# Reading a binding site one replacement at a time

Met10 is the residue to notice first on this target. It is a greasy, flexible side chain on a loop, with two acids, Glu8 and Asp9, just before it in the sequence. Around it lie Asn11 and Tyr13 on the same loop, a strand running from Asp28 to Thr32, and a helix carrying Ile15, Val16, Ile19 and Gln20. The target is a gamma-glutamyl-gamma-aminobutyrate hydrolase family protein from Galactobacillus timonensis.

Target sequence: TMRAAIIEDMNGYGIVNYIQAISQEGLDVVLTMDPEEVRKCDAVLIPGGLDVDPSLYHEEMNGTQKTDPERDKADFAALKVAVEKRMPVFGICRGIQSINVYFGGSLIQDVPTQVQHPLMHHGPEEPVEIEAVHPIRVERDSFLYRAYGQDTLTVNSYHHQAVKTTADDFRLAASTSDGVIEAMEHKELPIIAVQFHPEKAAFANRHEGCVSGDELFHYFARIIQGK

The binder is a small protein of 85 residues. Its strand 1 lines up beside the target strand, and its helix 1 covers the loop and helix.

Starting binder sequence: MRIIEVQIPNPIKDPPRSKKTLREILVHFGLSEEKADEVVEKVMNLFRVSNGRIAAVRVRLGLSEDTGKIVKVLIEVEEKEEGEQ

Backbone model:
Amino acid sequence: TMRAAIIEDMNGYGIVNYIQAISQEGLDVVLTMDPEEVRKCDAVLIPGGLDVDPSLYHEEMNGTQKTDPERDKADFAALKVAVEKRMPVFGICRGIQSINVYFGGSLIQDVPTQVQHPLMHHGPEEPVEIEAVHPIRVERDSFLYRAYGQDTLTVNSYHHQAVKTTADDFRLAASTSDGVIEAMEHKELPIIAVQFHPEKAAFANRHEGCVSGDELFHYFARIIQGK
Amino acid sequence: MRIIEVQIPNPIKDPPRSKKTLREILVHFGLSEEKADEVVEKVMNLFRVSNGRIAAVRVRLGLSEDTGKIVKVLIEVEEKEEGEQ
Repeated sequence: TMRAAIIEDMNGYGIVNYIQAISQEGLDVVLTMDPEEVRKCDAVLIPGGLDVDPSLYHEEMNGTQKTDPERDKADFAALKVAVEKRMPVFGICRGIQSINVYFGGSLIQDVPTQVQHPLMHHGPEEPVEIEAVHPIRVERDSFLYRAYGQDTLTVNSYHHQAVKTTADDFRLAASTSDGVIEAMEHKELPIIAVQFHPEKAAFANRHEGCVSGDELFHYFARIIQGK
Repeated sequence: MRIIEVQIPNPIKDPPRSKKTLREILVHFGLSEEKADEVVEKVMNLFRVSNGRIAAVRVRLGLSEDTGKIVKVLIEVEEKEEGEQ
């Protein structure tokens, strides 16, 4: 049975959502931040989390909120292992951002104030958390089109930062009408990433209002199995 | 049988959150709330009684291929090397 590492510890947010999605695909799960445990796996999932430290893309704080040095270090260490071994990688939310920065790209530190006419990329959190949803335009020559077969998807959104420019080794897979990058894939390595949260809409979590996340996890599993 | 493996290092940075997360995983995969609480307390007690000798606790969940639910829970301790704190 193939094993996927999920780069997080028990203090992470929404961890059960990632675990159930990977397990539903018939993969073993290893929840770890240790690159030596990652090296023993067949694939890597880099989940959501707090903001990436802007010094990592050579910027000063300009709208970045809480950072997480341990996740910065763990994400990068996992990516180093994955690149060396050509392991499949699936980045989600913070994961697209970490991947982009690792490969030399940069981030928009605060979408609501730094993007012109921004869509709602996160809902109000008080008095209760409300899921924001918005359309994304999907590139026909992309992993996302291969997974869904549609030019437009409605996806959930829980982020205030975003990829500014994709790293040179990546191609755009999807974006919103306000220009926010919502998916990208590596030109040569089996690395895919999305800004939205398919784990919050996959399998046990499917709900009306946004596209199912199932197709992305199925696609990731096919990559892992060499299909 | 599919495996979910979680390594919990010592020290636990946020015990209330770690307990909540482990409980959520156990219940999601089919343990009753009462059984999940028992497992969580067993794990937490290993850290308490270790007096610093445990480097980590590994929780391995074996899932039925047919139901996707827990059929086995294995709790392993990783001891620190001799002479470590």

Every structure and every effect described here is computed; nobody has measured binding for these designs. In each step, replacements are made in the parent, the best design so far, and the result is compared with that parent.

## Strand 1 and the near end of helix 1

Problem. Ile4 of the binder, in strand 1, rests against target Ile19 and Val29. What does I4V do, trimming this side chain slightly?

Solution. I4V is predicted to leave binding about level, so the parent stays. Val4 still touches Ile19 and Val29. Both residues are greasy and similar in size, which probably explains the small effect.

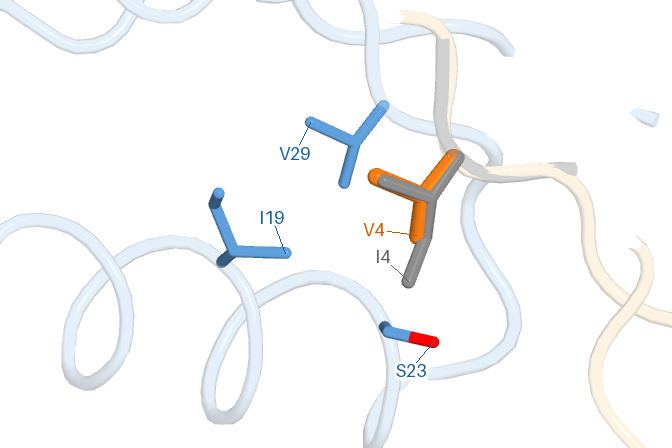
Close-up of I4V, with the old side chain in gray, the new one in orange and target residues Ile19, Ser23 and Val29 in blue. These views use one predicted model apiece and draw its polar contacts as dashes; only those that persist from model to model count as bonds in the text.

Problem. Arg17 opens helix 1. Its side chain hydrogen-bonds to the backbone of target Asn11 and lies against Asn11 and Tyr13. How does R17Y fare?

Solution. The replacement is predicted to diminish binding, and the parent is kept. Tyr17 turns up against Met10 instead, and the hydrogen bond to Asn11 is gone. Elsewhere, binder Lys13 loses its salt bridge with target Glu70, and binder Glu78 comes near target Glu37, acid beside acid. The likely reason is that contact with Met10 does not repay the lost polar contacts.

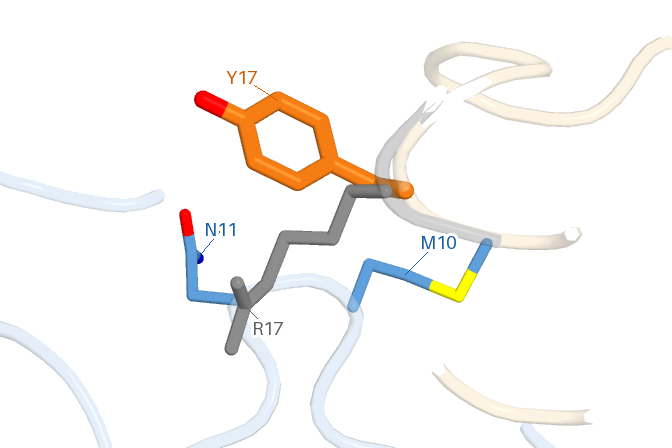
Close-up of R17Y near target residues Met10 and Asn11, with the old binder laid onto the new pose.

## Glu5 in strand 1 and Glu24 in helix 1

Problem. Glu5 sits mid-strand. Its side chain forms a salt bridge with target Arg3 but also lies near the acid Glu37, while its backbone hydrogen-bonds with Val29 and Leu31. What follows from E5W?

Solution. E5W is computed to be strongly unfavorable, and the parent stands. The binder shifts in its modelled pose. Trp5 keeps the backbone pairing with Val29 but not with Leu31, and its neighbors Arg2 and Ile3 lose contacts with Gly26 and Asp28. A large, uncharged ring cannot replace an acid facing Arg3, which may be part of the cause.

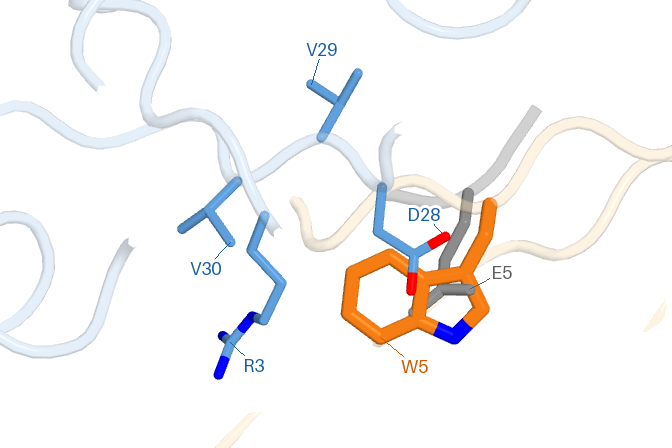
Close-up of E5W near target residues Arg3, Asp28, Val29 and Val30, with the old binder laid onto the new pose.

Problem. Now three replacements arrive together: R2E/E5M/E24A. Arg2 hydrogen-bonds through its side chain to Ser23 and lies against Gly26; Glu5 holds the contacts just described; Glu24, in helix 1, only grazes Val16. What is the combined effect?

Solution. The set is predicted to diminish binding severely, and the parent remains. The model no longer settles on a reliable way of docking, so there are no new contacts to interpret. Two charged contacts are altered at once, and this step cannot say which replacement matters most.

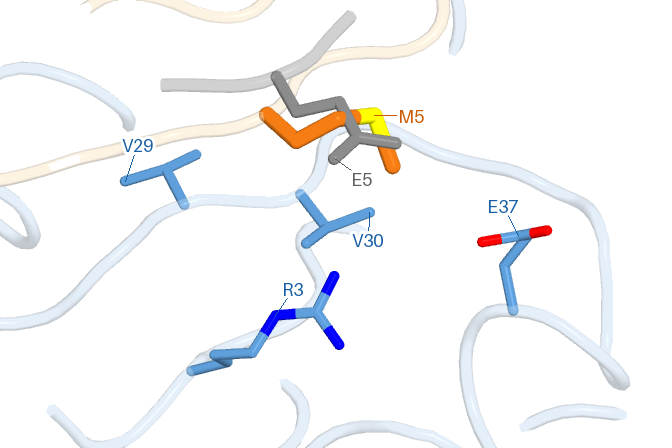
Close-up of E5M, with the variant laid onto the earlier design's pose and target residues Arg3, Val29, Val30 and Glu37 shown.

Problem. Take Glu24 by itself. It has only a slight contact with target Val16. What does the charge-reversing E24R do?

Solution. Binding is predicted to stay about the same, and the parent is not replaced. Arg24 reaches Tyr13, a new contact, while binder Glu78 again comes near target Glu37. The modest role of the old residue probably leaves little to lose.

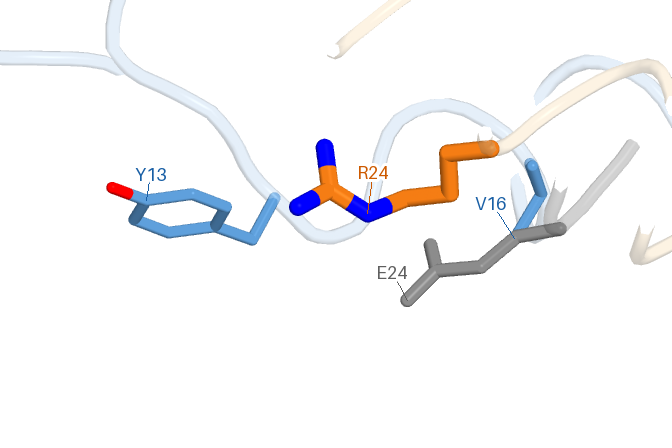
Close-up of E24R, with target residues Tyr13 and Val16.

Problem. Back to Glu5, with its salt bridge to Arg3 and its backbone pairing with Val29 and Leu31. What does E5L do on its own?

Solution. E5L is computed to be highly unfavorable, so the parent carries on. Again the model finds no dependable docked arrangement. Leucine, like tryptophan and methionine, brings no negative charge to the neighborhood of Arg3, and that is the plainest likely reason.

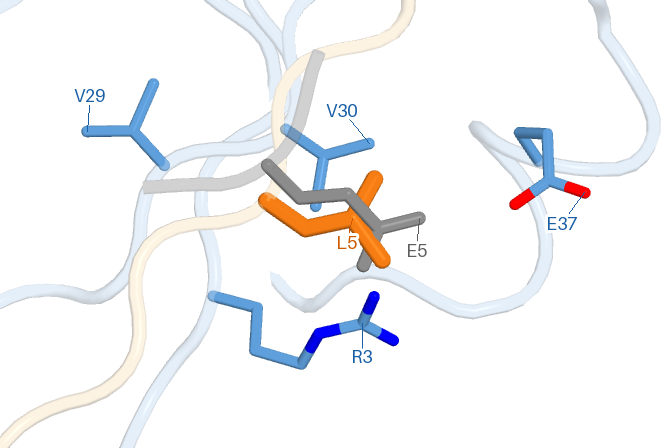
Close-up of E5L, with the variant laid onto the earlier design's pose and target residues Arg3, Val29, Val30 and Glu37 shown.

## The loop after strand 1, and strand 1 itself

Problem. Lys13 lies in the loop joining strand 1 to helix 1 and forms a salt bridge with target Glu70. K13R keeps the positive charge but changes the group that carries it. Does that matter?

Solution. K13R is predicted to boost binding, and it becomes part of the new parent. Arg13 forms salt bridges with Glu8, Asp9 and Asp68 and also lies against Asn11 and Glu70; nearby, binder Pro9 gains contact with Asp9. Arginine's broader charged group probably suits a cluster of acids better than lysine's single amine.

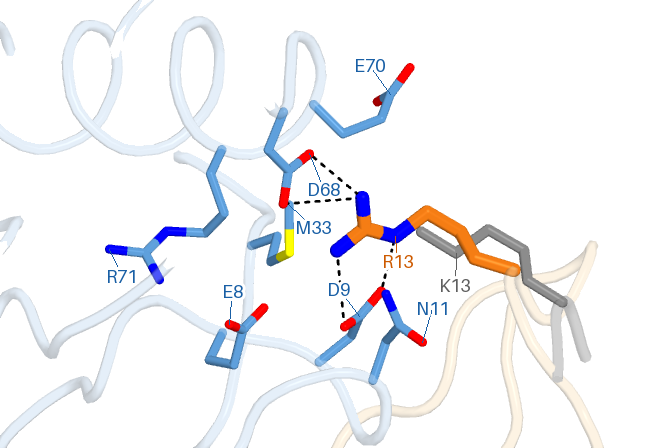
Close-up of K13R among target residues Glu8, Asp9, Asn11, Met33, Asp68, Glu70 and Arg71.

Problem. Three neighbors in strand 1 change together: I4V/E5D/V6I. Ile4 touches Ile19 and Val29; Glu5 pairs with Arg3, runs its backbone along Val29 and Leu31, and lies near Glu37; Val6 touches Met10 and Leu31. What is the net effect?

Solution. The trio is computed to be favorable, and all three replacements pass into the new parent. Val4 and Ile6 touch the same target residues as before. Asp5 keeps the backbone pairing but loses the salt bridge with Arg3, along with the crowding against Glu37. Relief from that repulsion may help, but the step does not isolate it. I4V alone had made little difference in an earlier parent.

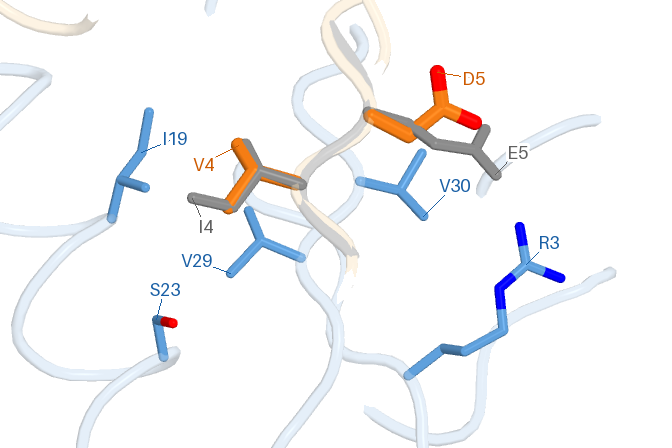
Close-up of E5D and I4V, with target residues Arg3, Ile19, Ser23, Val29 and Val30.

## Helix 1 and the start of strand 1

Problem. His28, toward the far end of helix 1, lies against target Val16 and Gln20. What does H28Y change?

Solution. Very little: binding is predicted to be about equal, and the parent stays. Tyr28 touches the same two residues. Both side chains are aromatic rings, which probably accounts for the even result.

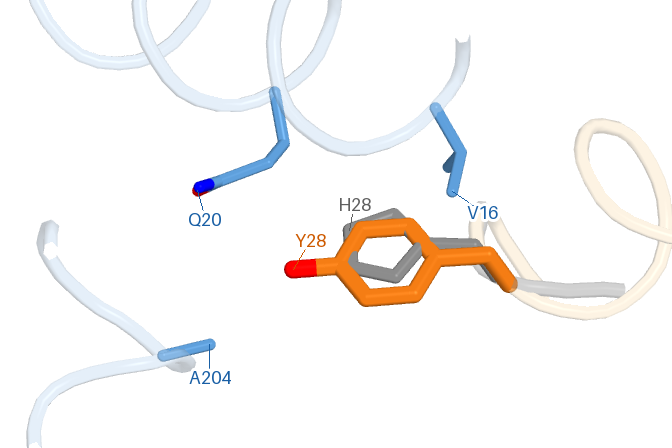
Close-up of H28Y, with target residues Val16, Gln20 and Ala204.

Problem. Arg2 hydrogen-bonds through its side chain to the backbone of Ser23 and lies against Ser23 and Gly26. What if R2I removes both charge and hydrogen bond?

Solution. R2I is computed to be neutral, and the parent is retained. Ile2 stays against Ser23 and Gly26 and adds Leu27, while binder His28 loses its contact with Gln20. Greasy contact may make up for the lost hydrogen bond.

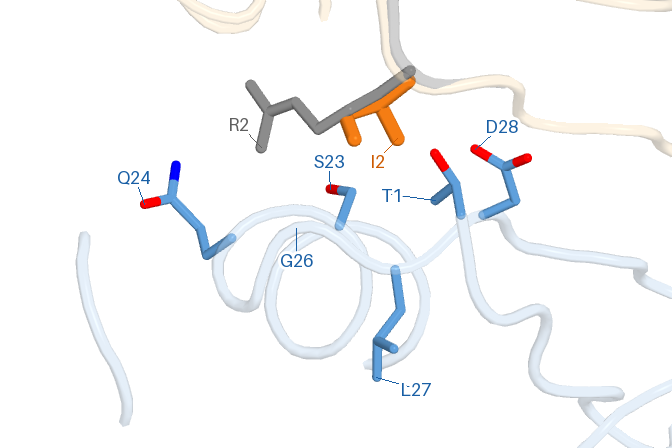
Close-up of R2I, with target residues Thr1, Ser23, Gln24, Gly26, Leu27 and Asp28.

Problem. Leu22 of helix 1 lies against Met10. What does the much larger ring of L22W do there?

Solution. L22W is predicted to diminish binding sharply, leaving the parent in place. Trp22 still touches Met10, but Arg2, at a distance, loses its hydrogen bond to Ser23. The tryptophan is probably too bulky for this spot.

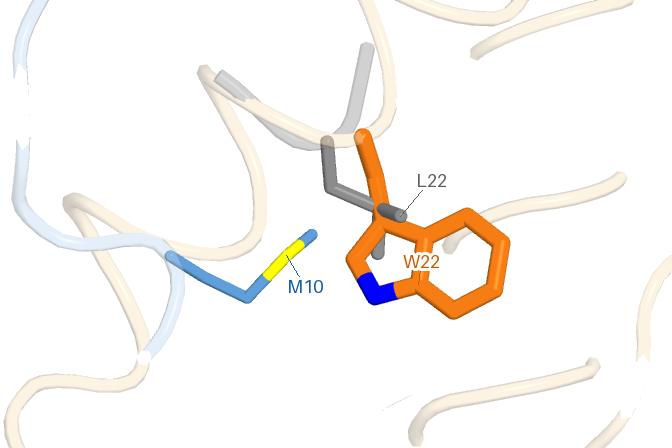
Close-up of L22W, with target residue Met10.

## Strand 1, the loop and helix 2

Problem. D5E/D14S/S50A restores glutamate at position 5 and alters two other sites. Asp5 has backbone pairing with Val29 and Leu31 and touches Val30; Asp14, in the loop, scarcely meets Asn11; Ser50, in helix 2, has no steady contact. What happens?

Solution. The set is computed to be very unfavorable, so the parent is unchanged. Glu5 recovers its salt bridge with Arg3 and its closeness to Glu37. Yet the pose moves, and Ile6 and Ile8 come away from Met10, as Pro9 does from Asp9. Those losses fit the result, but the contacts do not show which replacement causes them.

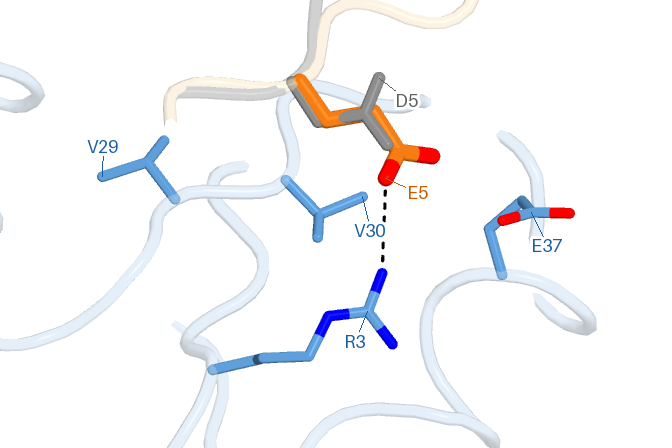
Close-up of D5E, with target residues Arg3, Val29, Val30 and Glu37.

Problem. I6V/R13E/F29N touches strand, loop and helix. Ile6 lies against Met10 and Leu31; Arg13 bridges to Glu8, Asp9 and Asp68 and hydrogen-bonds to Asn11; Phe29 lies against Ile19 and Gln20. How does the set fare?

Solution. It is predicted to diminish binding heavily, and the parent holds. No trustworthy docked pose emerges. Placing an acid among the target's acids should cause repulsion, a likely contributor, though the three effects cannot be separated.

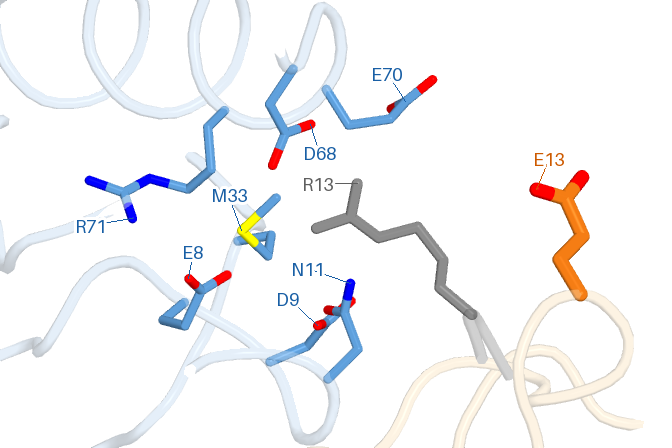
Close-up of R13E, with the variant laid onto the earlier design's pose and target residues Glu8, Asp9, Asn11, Met33, Asp68, Glu70 and Arg71 shown.

## Helix 1 over Met10

Problem. Leu22 is tested again, this time with L22Y. Its contact is with Met10. What does a ring with a hydroxyl group do?

Solution. L22Y is computed to be unfavorable, and the parent stays. Tyr22 does touch Met10, and binder Arg58 now lies near target Arg3, two positive charges together. As with tryptophan, the ring's size is the probable difficulty.

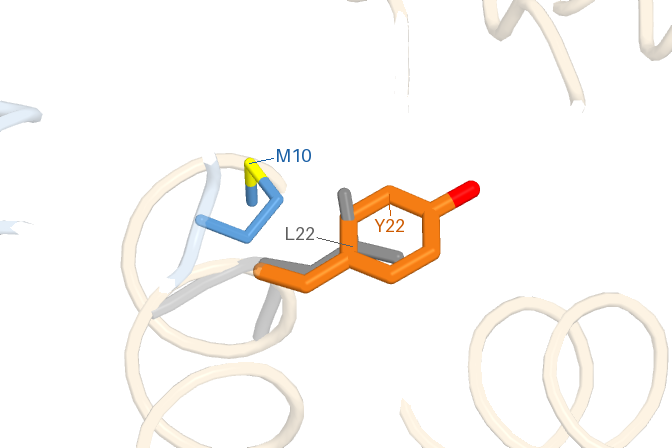
Close-up of L22Y, with target residue Met10.

## Strand 1, the loop and helix 1 together

Problem. V4A/I8M/R13Q changes two greasy residues and one charged one. Val4 touches Ile19 and Val29, Ile8 touches Met10, and Arg13 holds its cluster of acids. What is the result?

Solution. The trio is predicted to diminish binding greatly, and it is not carried forward. Ala4 has only a faint contact left, Met8 still meets Met10, and Gln13 has no steady partner. Glutamine's lack of charge probably contributes, but the replacements were not tried apart.

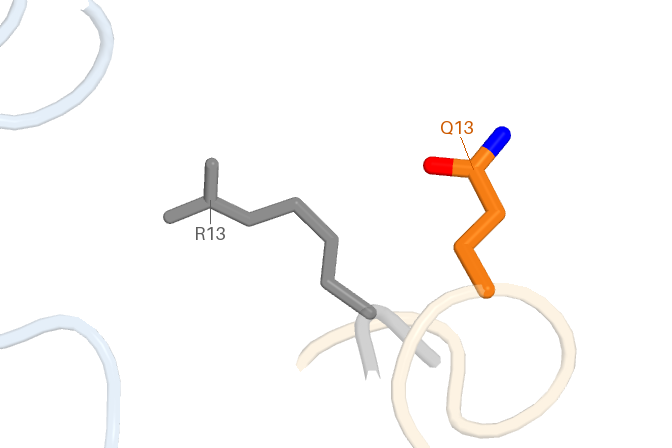
Close-up of R13Q, with the old binder laid onto the new pose; no target residue is close enough to be drawn.

Problem. R2E/I3D/R17F combines two new acids with a new ring. Arg2 contacts Ser23 and Gly26; Ile3 lies against Asp28 and pairs through its backbone with Asp28 and Val29; Arg17 hydrogen-bonds to Asn11 and Tyr13. What comes of it?

Solution. The combination is computed to be profoundly unfavorable, and the parent is kept. The model gives no reliable docking. An acid at position 3 would sit beside Asp28, so repulsion is a reasonable suspicion, but the blame cannot be divided.

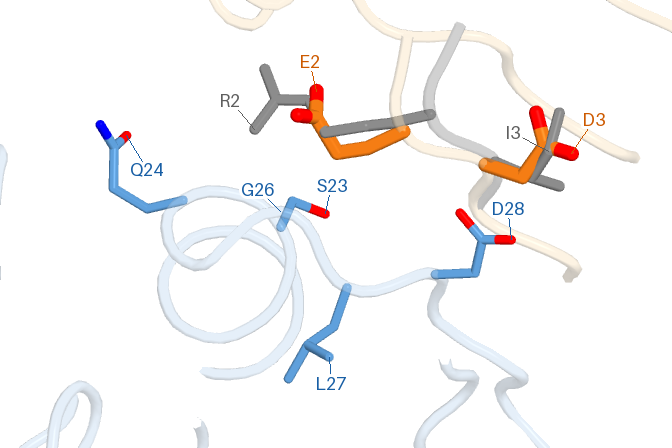
Close-up of R2E and I3D, with target residues Ser23, Gln24, Gly26, Leu27 and Asp28.

## The complete interface

The best design overall is the parent formed by K13R and then I4V/E5D/V6I. Its binding is predicted to be far better than that of the starting binder.

Final binder sequence: MRIVDIQIPNPIRDPPRSKKTLREILVHFGLSEEKADEVVEKVMNLFRVSNGRIAAVRVRLGLSEDTGKIVKVLIEVEEKEEGEQ

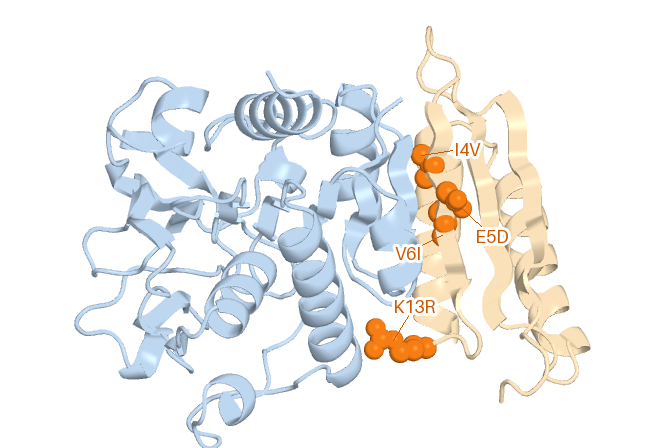
The whole final complex, with the target in pale blue, the binder in pale orange and the side chains that differ from the start as orange spheres.

## What this target wants from a binder

The predictions favor a strand laid along target residues 28 to 31, with small greasy side chains at positions 4 and 6. Valine and isoleucine are equivalent at position 4 when tested alone. Position 5 favors an acid: tryptophan and leucine each fail alone, and methionine fails in a group. Aspartate belongs to a successful trio, but its advantage over glutamate is not isolated.

Position 13 needs a positive charge facing Glu8, Asp9, Asp68 and Glu70. Arginine is predicted to surpass lysine in a direct test, while glutamate and glutamine appear only in failing groups. Position 17 favors arginine over tyrosine, keeping its contacts with Asn11 and Tyr13.

Over Met10, position 22 wants leucine rather than a bulky ring. Positions 2, 24 and 28 are more forgiving: Arg2 can become isoleucine, Glu24 arginine and His28 tyrosine with little predicted change. Best avoided are uncharged residues at position 5 and large rings at position 22; added acids near Asp28 or the acidic cluster are suspect too, though they were tested only in combination.